The target is the DUF3168 domain-containing protein.

Target sequence: MKSDGAIKTDVYRYINESGFMNNVNGKLSKTMRPHNSHKEDVVISILANEGTQLQTAIINVNIYIQDQDVDGQFEENTIRVDEICKLAWNLLETFRTSEYAAHAIEQRVYATSTGEHVINNQVEYKLIND

Starting binder sequence: SDEEQREALESAINFLAPQLAPFLANGEPTPEEMEIIRAKVSVVRVIIERNGLTAEEMIELVRERIRSQ

A model of the two together, with the target as the first chain:
């Protein structure tokens, strides 16, 4: 059985070691987005952690993309969002170590009240028992 | 710096090797497997480009790393 913290650390290490963060200008976090950030941060959180026979968890990997000013109106930066969506899916669609297997279940994009769009990647994590 | 770029490249190769070994260790990837390979390689494209490499050259470097393990 693994704790929420340990599961987030596994995903943090995978994302960090992949070099994905070179594609964005923000920071990777397992806890909270940096205070008042307007950067393209990546935040890992646990949505659900089931300690049943197979030990599974559902993890959110959220990536923040700033809206753009188009003729005086701020709107989704669709080109940047689409670019990062593809890279995030390429990273998260399937990955594994000797200890766990994980795969992306769903990717959604939604607006915030702070002039950003969030790319939400929902990832299923399964502990591999020998 | 050039040393940082080379260190990032080495790290990217070491990251990709275990992820791509199922597809590259035992013959030619299928078209579907090649799509997965290209997807994983695309995540590190900035590092590849900074080192003056193509995606195909990177795949070959990863294949060599898999063979040496």
């Amino acid at each position: 059985m693994k704790s929420d913290g340990a599961i987030k650390t596994d995903v943090y290490r995978y994302i960090n070691e992949s070099g994905f963060m070179n594609n964005v200008n923000g920071k990777l976090s397992k806890t909270m987005r940096p205070h008042n950030s307007h950067k393209e941060d990546v935040v890992i959180s646990i949505l659900a952690n089931e300690g049943t026979q197979l030990q599974t968890a559902i993890i959110n990997v959220n990536i923040y993309i700033q809206d753009q000013d188009v003729d005086g109106q701020f709107e989704e930066n669709t080109i940047r969002v689409d670019e990062i969506c593809k890279l995030a899916w390429n990273l998260l669609e399937t990955f594994r170590t000797s200890e766990y297997a994980a795969h992306a279940i769903e990717q959604r994009v939604y607006a915030t009240s702070t002039g950003e769009h969030v790319i939400n990647n929902q990832v299923e994590y399964k502990l591999i028992n020998d | 710096s050039d040393e940082e770029q080379r260190e990032a490249l080495e790290s990217a190769i070491n990251f990709l090797a275990p992820q791509l070994a199922p597809f590259l260790a035992n013959g030619e990837p299928t078209p579907e497997e090649m799509e997965i390979i290209r997807a994983k390689v695309s995540v590190v494209r900035v590092i590849i480009e900074r080192n003056g490499l193509t995606a195909e050259e990177m795949i070959e470097l990863v294949r060599e790393r898999i063979r040496s393990q």

Every structure here is computed rather than measured, and every verdict on binding is a prediction drawn from a modelled interface.

What happens when the binder takes Gln19Asn in helix 1 and Arg45Glu in helix 2? The modelled interaction gets weaker, and the binder cannot be placed reliably. Gln19 had grazed the target's Tyr14, Phe95 and Arg96, while Arg45 formed a salt bridge with the target's Glu83. Reversing that charge probably turns attraction into repulsion, though the shorter amide at position 19 may also matter. The starting design remains the running best.

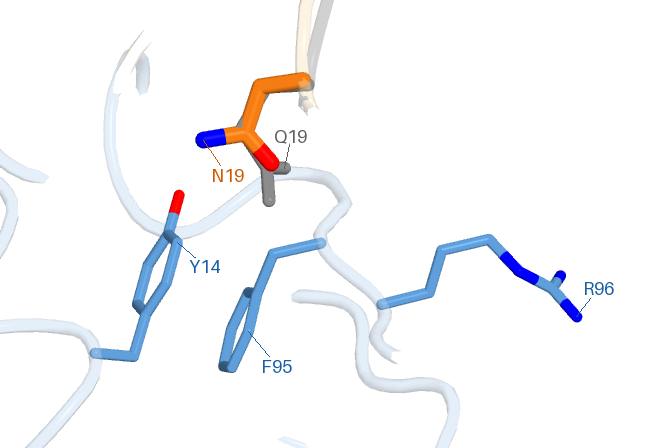
Gln19Asn overlaid on the earlier pose, with the old side chain gray, the new one orange, and target residues Tyr14, Phe95 and Arg96 blue. Each close-up shows one of several predicted models, with close polar atoms joined by dashes; only those that persist from model to model count as bonds in the text.

How does Phe15Arg, alone in helix 1, fare? By the model, this design is less likely to bind, and it is set aside. The phenylalanine ring lay against the target's Tyr14, Glu17 and Ser18; with arginine, no dependable arrangement emerges. A positive charge might seem a natural partner for Glu17, but this surface appears to prefer a ring.

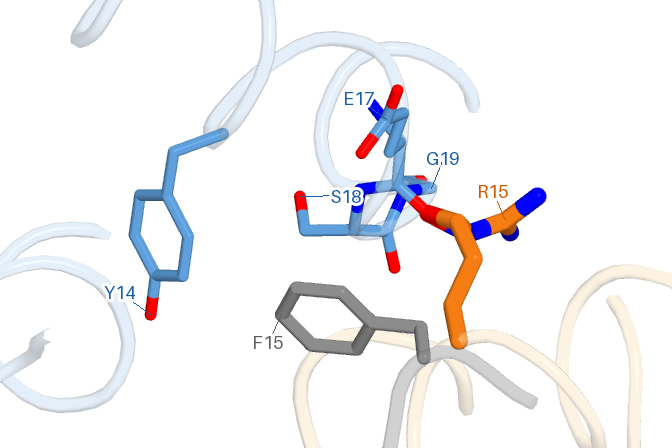
Phe15Arg beside target residues Tyr14, Glu17, Ser18 and Gly19.

What about Phe15Gln together with Val46Gln in helix 2? The predicted interaction weakens, so neither is kept. Glutamine removes the ring that met the target's Tyr14, Glu17 and Ser18, and also replaces a valine that brushed the target's Asn22 and Asn23. Lost aromatic packing is a plausible cause, but the new placement is uncertain and the mutations cannot be judged separately.

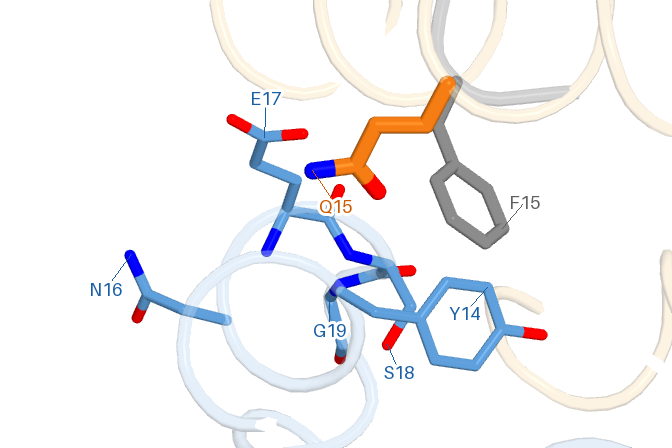
Phe15Gln overlaid on the earlier pose, near target residues Tyr14, Glu17 and Ser18.

Suppose the design pairs Phe15Tyr with Arg50Glu in helix 2? Binding becomes less likely in the model, and the starting design stands. Tyrosine preserves the ring that faced the target's Tyr14, Glu17 and Ser18, whereas glutamate reverses a charge that only skimmed the target's Asn22. Without a trustworthy pose, the contacts cannot tell us which mutation is responsible.

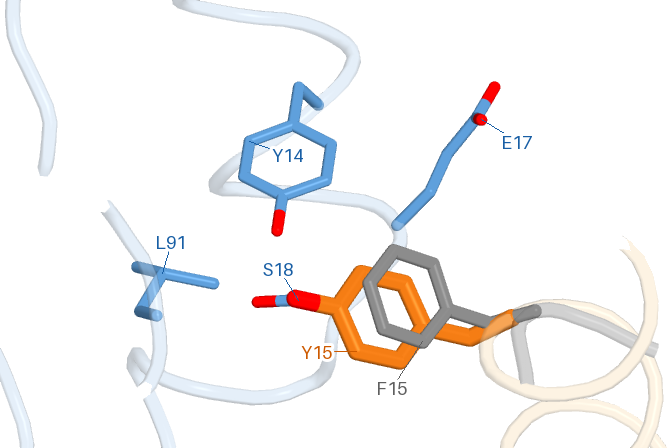
Phe15Tyr overlaid on the earlier pose, near target residues Tyr14, Glu17, Ser18 and Leu91.

What does Val44Pro do in helix 2? The modelled interaction gets much stronger, and this becomes the running best. Proline, like valine, only grazes the target's Ser18. The gains lie nearby: binder Val43 now rests against that serine, and binder Val46 against the target's Asn22. Proline restricts the backbone and often bends a helix, so it may help by repositioning its neighbours.

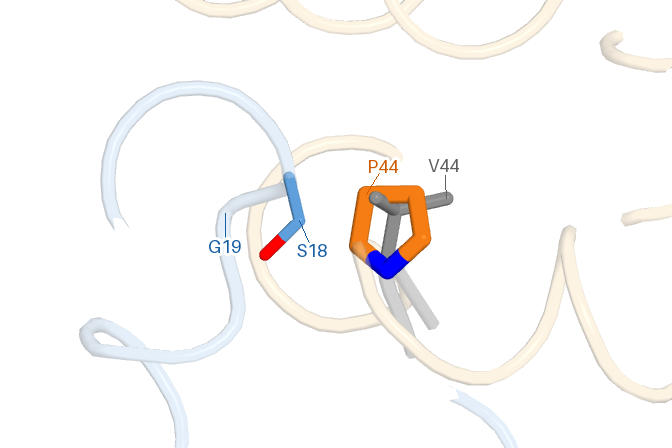
Val44Pro beside target residues Ser18 and Gly19.

With Pro44 in place, what comes of Phe15Tyr alone? The design is more likely to bind, by the model, and Tyr15 joins the running best. The ring keeps its contacts with the target's Tyr14, Glu17 and Ser18 and now reaches Leu91. Binder Ser11 gains a hydrogen bond to the target's Glu17 backbone, and binder Gln19 settles against the target's Tyr14 and Phe95. Tyrosine's earlier setback may therefore reflect Arg50Glu, the absence of Pro44, or both.

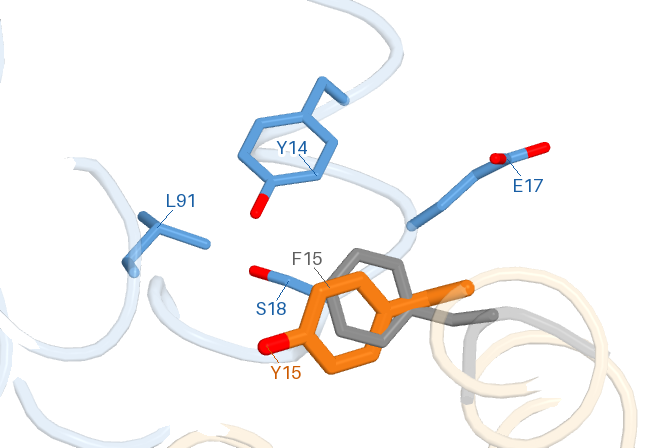
Phe15Tyr among target residues Tyr14, Glu17, Ser18 and Leu91.

How does the model respond to Asn26Asp, in a binder loop? The predicted interaction is about the same, and Asn26 stays. Neither side chain makes lasting contact with the target, which probably explains why the added negative charge matters so little.

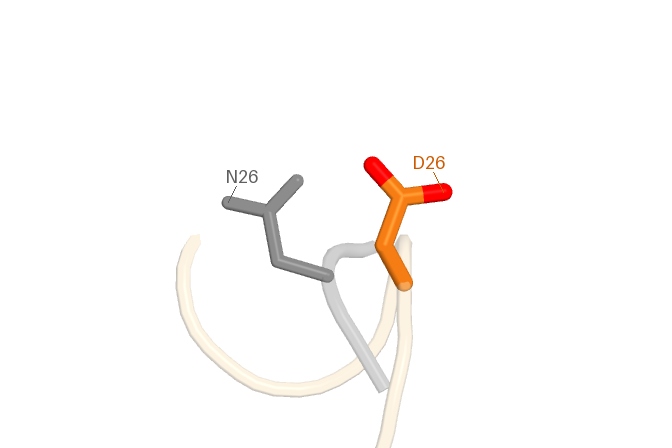
Asn26Asp, with no target residue close enough to be drawn.

What if helix 2 receives both Ala39Tyr and Ile47Gln? The modelled interaction gets much weaker, and both are dropped. Tyr39 keeps alanine's contact with the target's Asn90 and adds hydrogen bonds to it, while Gln47 sits more firmly against the target's Asn22 than isoleucine did. Yet binder Tyr15 loses its packing with the target's Glu17, and binder Gln19 with the target's Tyr14 and Phe95. Gains along helix 2 may come at helix 1's expense.

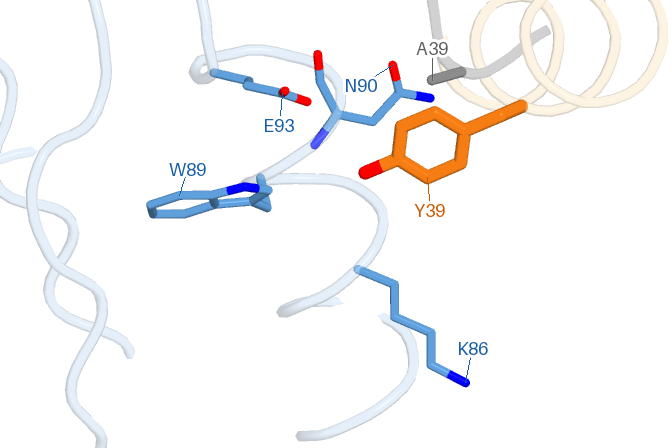
Ala39Tyr beside target residues Lys86, Trp89, Asn90 and Glu93.

Where do Ser11Asn in helix 1 and Lys40Ile in helix 2 lead? By the model, binding is far less likely, and the running best holds. Ser11 had hydrogen-bonded to the target's Glu17 backbone, and Lys40 to the target's Tyr14 and the backbone of Asn90, Leu91 and Thr94. The binder now sits differently, with Asn11 at the target's Leu47 and Ile40 against the target's Tyr110. Isoleucine cannot supply lysine's hydrogen bonds, a plausible reason for the move, although Asn11 may contribute.

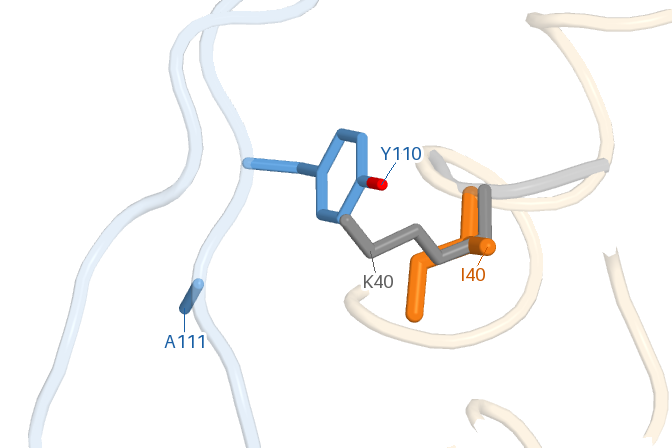
Lys40Ile near target residues Tyr110 and Ala111, with the old binder overlaid on the new pose.

What is the effect of Val46Ala in helix 2? The computed interaction weakens sharply, so valine stays. Alanine still meets the target's Asn22, and its backbone hydrogen-bonds to the target's Asn23. However, binder Tyr15 loses the target's Leu91, and binder Gln19 no longer lies against the target's Tyr14 and Phe95. Valine's branched bulk may hold the binder at an angle that suits both helices.

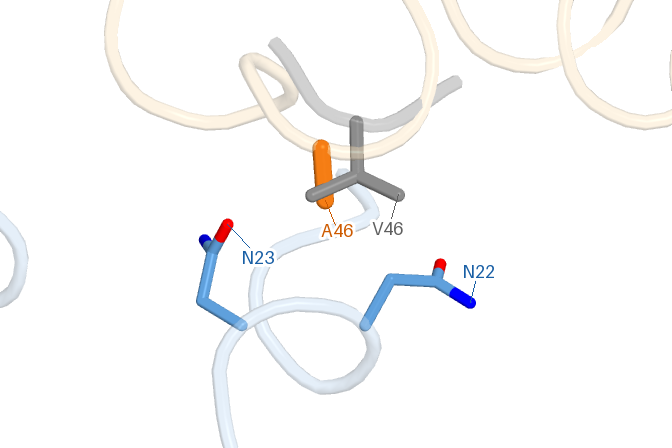
Val46Ala beside target residues Asn22 and Asn23.

How does Lys40Arg, which keeps the positive charge, compare? It makes binding less likely in the model and is not retained. Arginine hydrogen-bonds to the backbone of the target's Asn90 and Thr94 but lacks lysine's bonds to Tyr14 and Leu91. Binder Tyr15 and Gln19 also lose some packing, despite new hydrogen bonds from binder Tyr15 and Arg50. Lysine's compact tip seems to fit here better than arginine's broad, flat one.

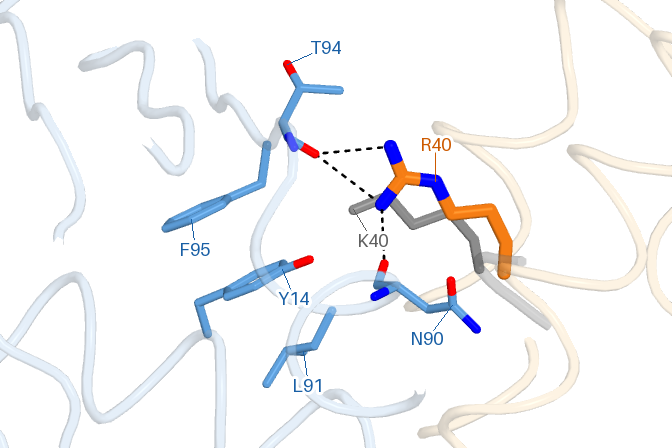
Lys40Arg among target residues Tyr14, Asn90, Leu91, Thr94 and Phe95.

And Ile47His, in helix 2? The modelled interaction gets much weaker, leaving the running best unchanged. Isoleucine brushed the target's Gly19 and Asn22, whereas histidine hydrogen-bonds to that asparagine. Other hydrogen bonds appear too, but binder Ser11 loses its bond to the target's Glu17, and binder Tyr15 its contact with the target's Leu91. New polar contacts must compete with water, and may not repay those losses.

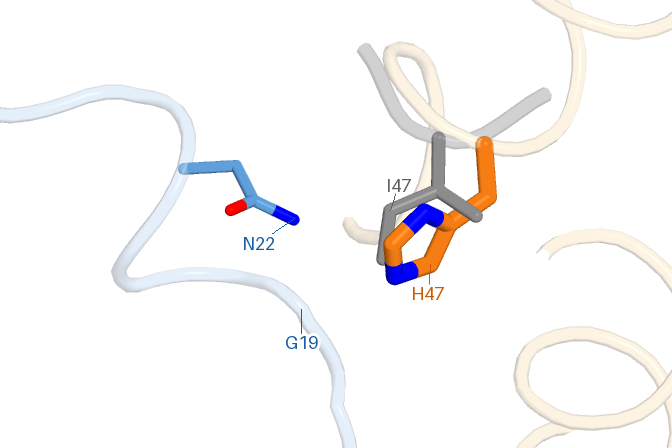
Ile47His beside target residues Gly19 and Asn22.

What follows from Ile47Leu, which just moves a side-chain branch? This design is predicted to be less likely to bind, and isoleucine stays. Leucine still grazes the target's Asn22 but no longer Gly19, and binder Gln19 loses its packing against the target's Tyr14. These small differences only partly explain the result.

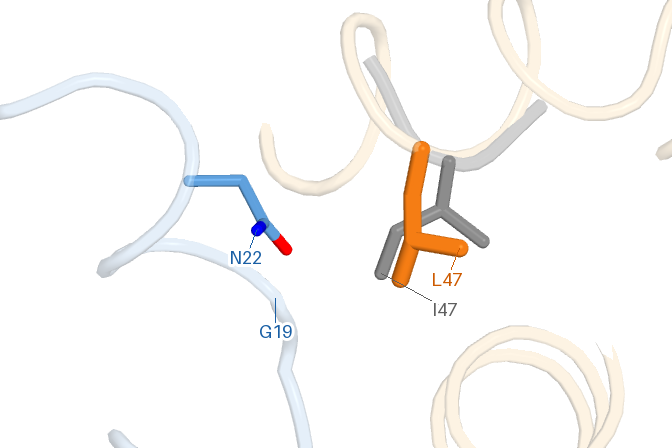
Ile47Leu beside target residues Gly19 and Asn22.

Back in helix 1, what does Gln19Leu bring? A much weaker modelled interaction, so it is discarded. Glutamine lay against the target's Tyr14 and Phe95 and hydrogen-bonded to the backbone of Arg96. Leucine keeps no persistent contact, and binder Lys40 also loses its bond to the target's Tyr14. The polar amide probably fastens this edge in a way a hydrocarbon cannot.

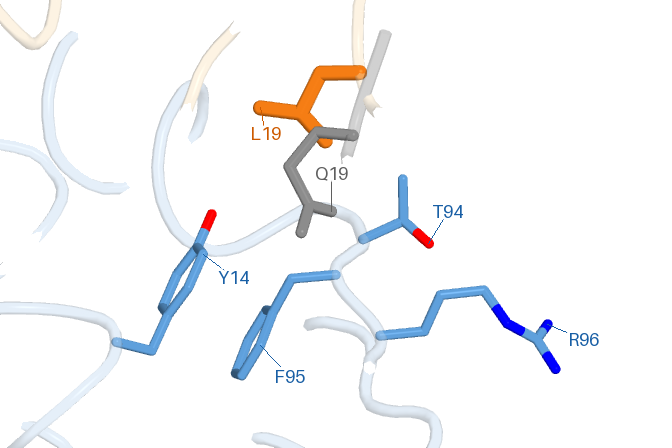
Gln19Leu near target residues Tyr14, Thr94, Phe95 and Arg96.

How about Ala12Leu, on the same helix? The model makes binding far less likely, and Ala12 remains. Alanine made only glancing contact with the target's Glu17, and the leucine design has no reliable placement. There may be too little room for a larger side chain, though no contacts are available to confirm that.

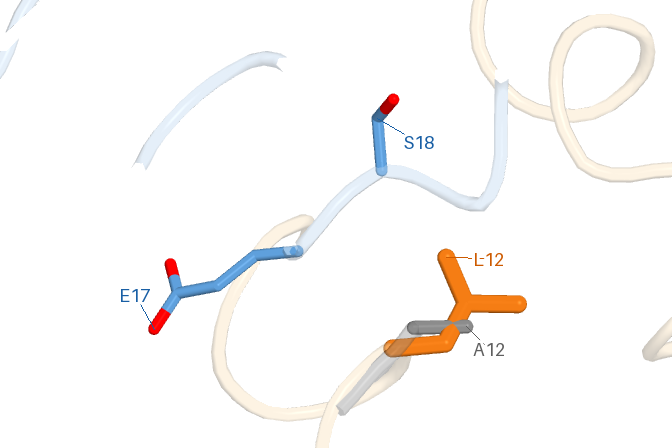
Ala12Leu overlaid on the earlier pose, near target residues Glu17 and Ser18.

What results from combining Lys40Phe and Arg50Lys in helix 2? The predicted interaction is far weaker, and neither is carried forward. Phenylalanine merely skims the target's Tyr14, Asn90 and Thr94, without lysine's hydrogen bonds, while Lys50 gives up arginine's faint contact with the target's Asn22. Position 40 is the likelier cause, given the result with Lys40Arg, but this pair does not isolate it.

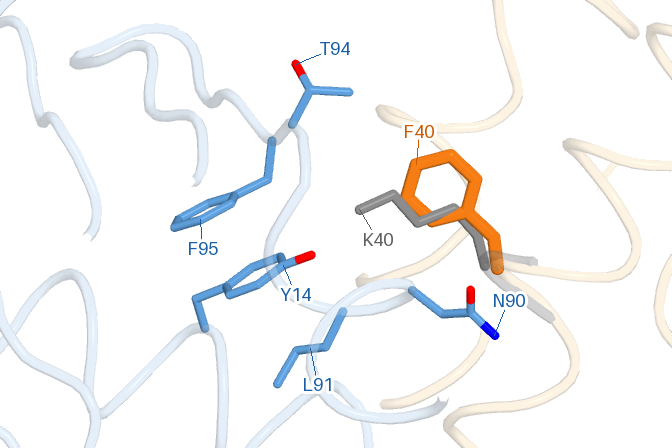
Lys40Phe among target residues Tyr14, Asn90, Leu91, Thr94 and Phe95.

What if helix 1 takes Tyr15Trp and Pro18Ala? The modelled interaction gets stronger, and both enter the running best. Tryptophan keeps tyrosine's contacts with the target's Tyr14, Glu17, Ser18 and Leu91 and adds a hydrogen bond to the Tyr14 backbone, although binder Gln19 loses its packing with the target's Phe95. Neither proline nor alanine at position 18 holds a target contact. The larger ring and its NH donor may explain the gain, but alanine could also help by regularising the helix.

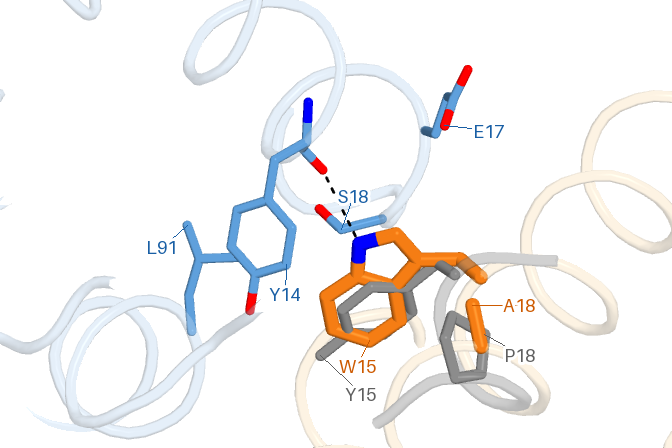
Tyr15Trp and Pro18Ala, with target residues Tyr14, Glu17, Ser18 and Leu91.

How does Pro44Met play out in helix 2? Binding is much less likely, by the model, and proline stays. Methionine makes fuller contact with the target's Ser18 than proline did, but binder Ser11 and Trp15 lose their hydrogen bonds to the target backbone, and Trp15 also loses the target's Leu91. This supports the idea that proline contributes through backbone shape.

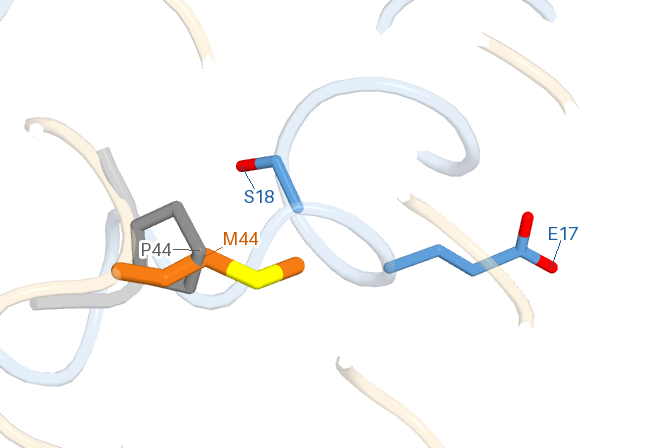
Pro44Met beside target residues Glu17 and Ser18.

What does Ile47Leu do now that the binder carries Trp15 and Ala18? The modelled interaction is essentially unchanged, and Ile47 is kept. In this setting, isoleucine and leucine both rest against the target's Asn22. The same mutation was unfavourable earlier, so its effect appears to depend on the rest of the binder.

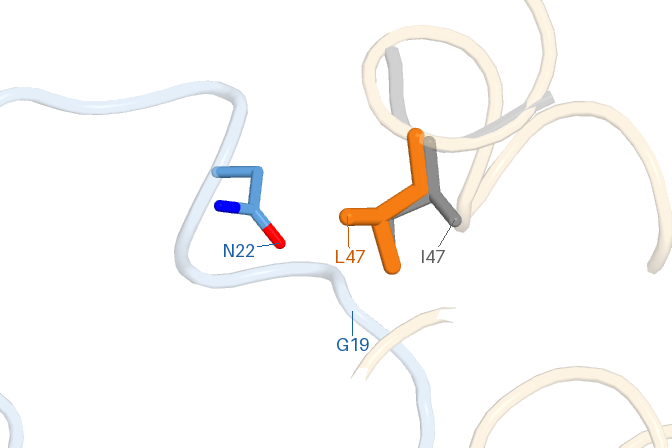
Ile47Leu with target residues Gly19 and Asn22.

The best design overall carries Phe15Trp, Pro18Ala and Val44Pro. It has a confidently modelled interface and is predicted to be far more likely to bind than the starting design.

Final binder sequence: SDEEQREALESAINWLAAQLAPFLANGEPTPEEMEIIRAKVSVPRVIIERNGLTAEEMIELVRERIRSQ

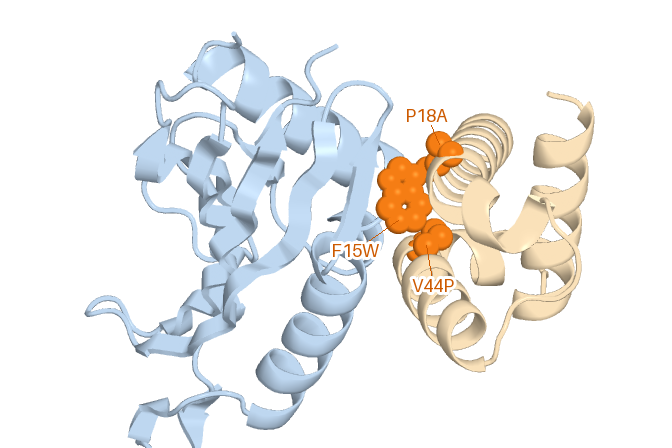
The whole final complex, with the target pale blue, the binder pale orange, and side chains that differ from the start as orange spheres.

So what does this target want from a binder? On helix 1, the predictions favour an aromatic residue at position 15 against the target's Tyr14, Glu17, Ser18 and Leu91, with tryptophan, accompanied by Ala18, doing best. Around it, they favour a small Ala12, with Ser11 and Gln19 hydrogen-bonding to the target backbone at Glu17 and Arg96 respectively.

On helix 2, they favour Lys40 for its bonds to the target's Tyr14 and the backbone of Asn90, Leu91 and Thr94, along with proline at 44, valine at 46 and a branched hydrocarbon at 47. Binder Val43 covers the target's Ser18, Phe20, Asn90 and Leu91, binder Ala39 and Ser42 meet Asn90, and binder Arg45 pairs with the target's Glu83, though none of these positions is tested alone.

The predictions argue against replacing Lys40 or Pro44, removing the ring at 15, putting leucine at 12 or 19, or shrinking Val46. They also discourage buying extra local contacts on helix 2 at the cost of those that helix 1 already makes.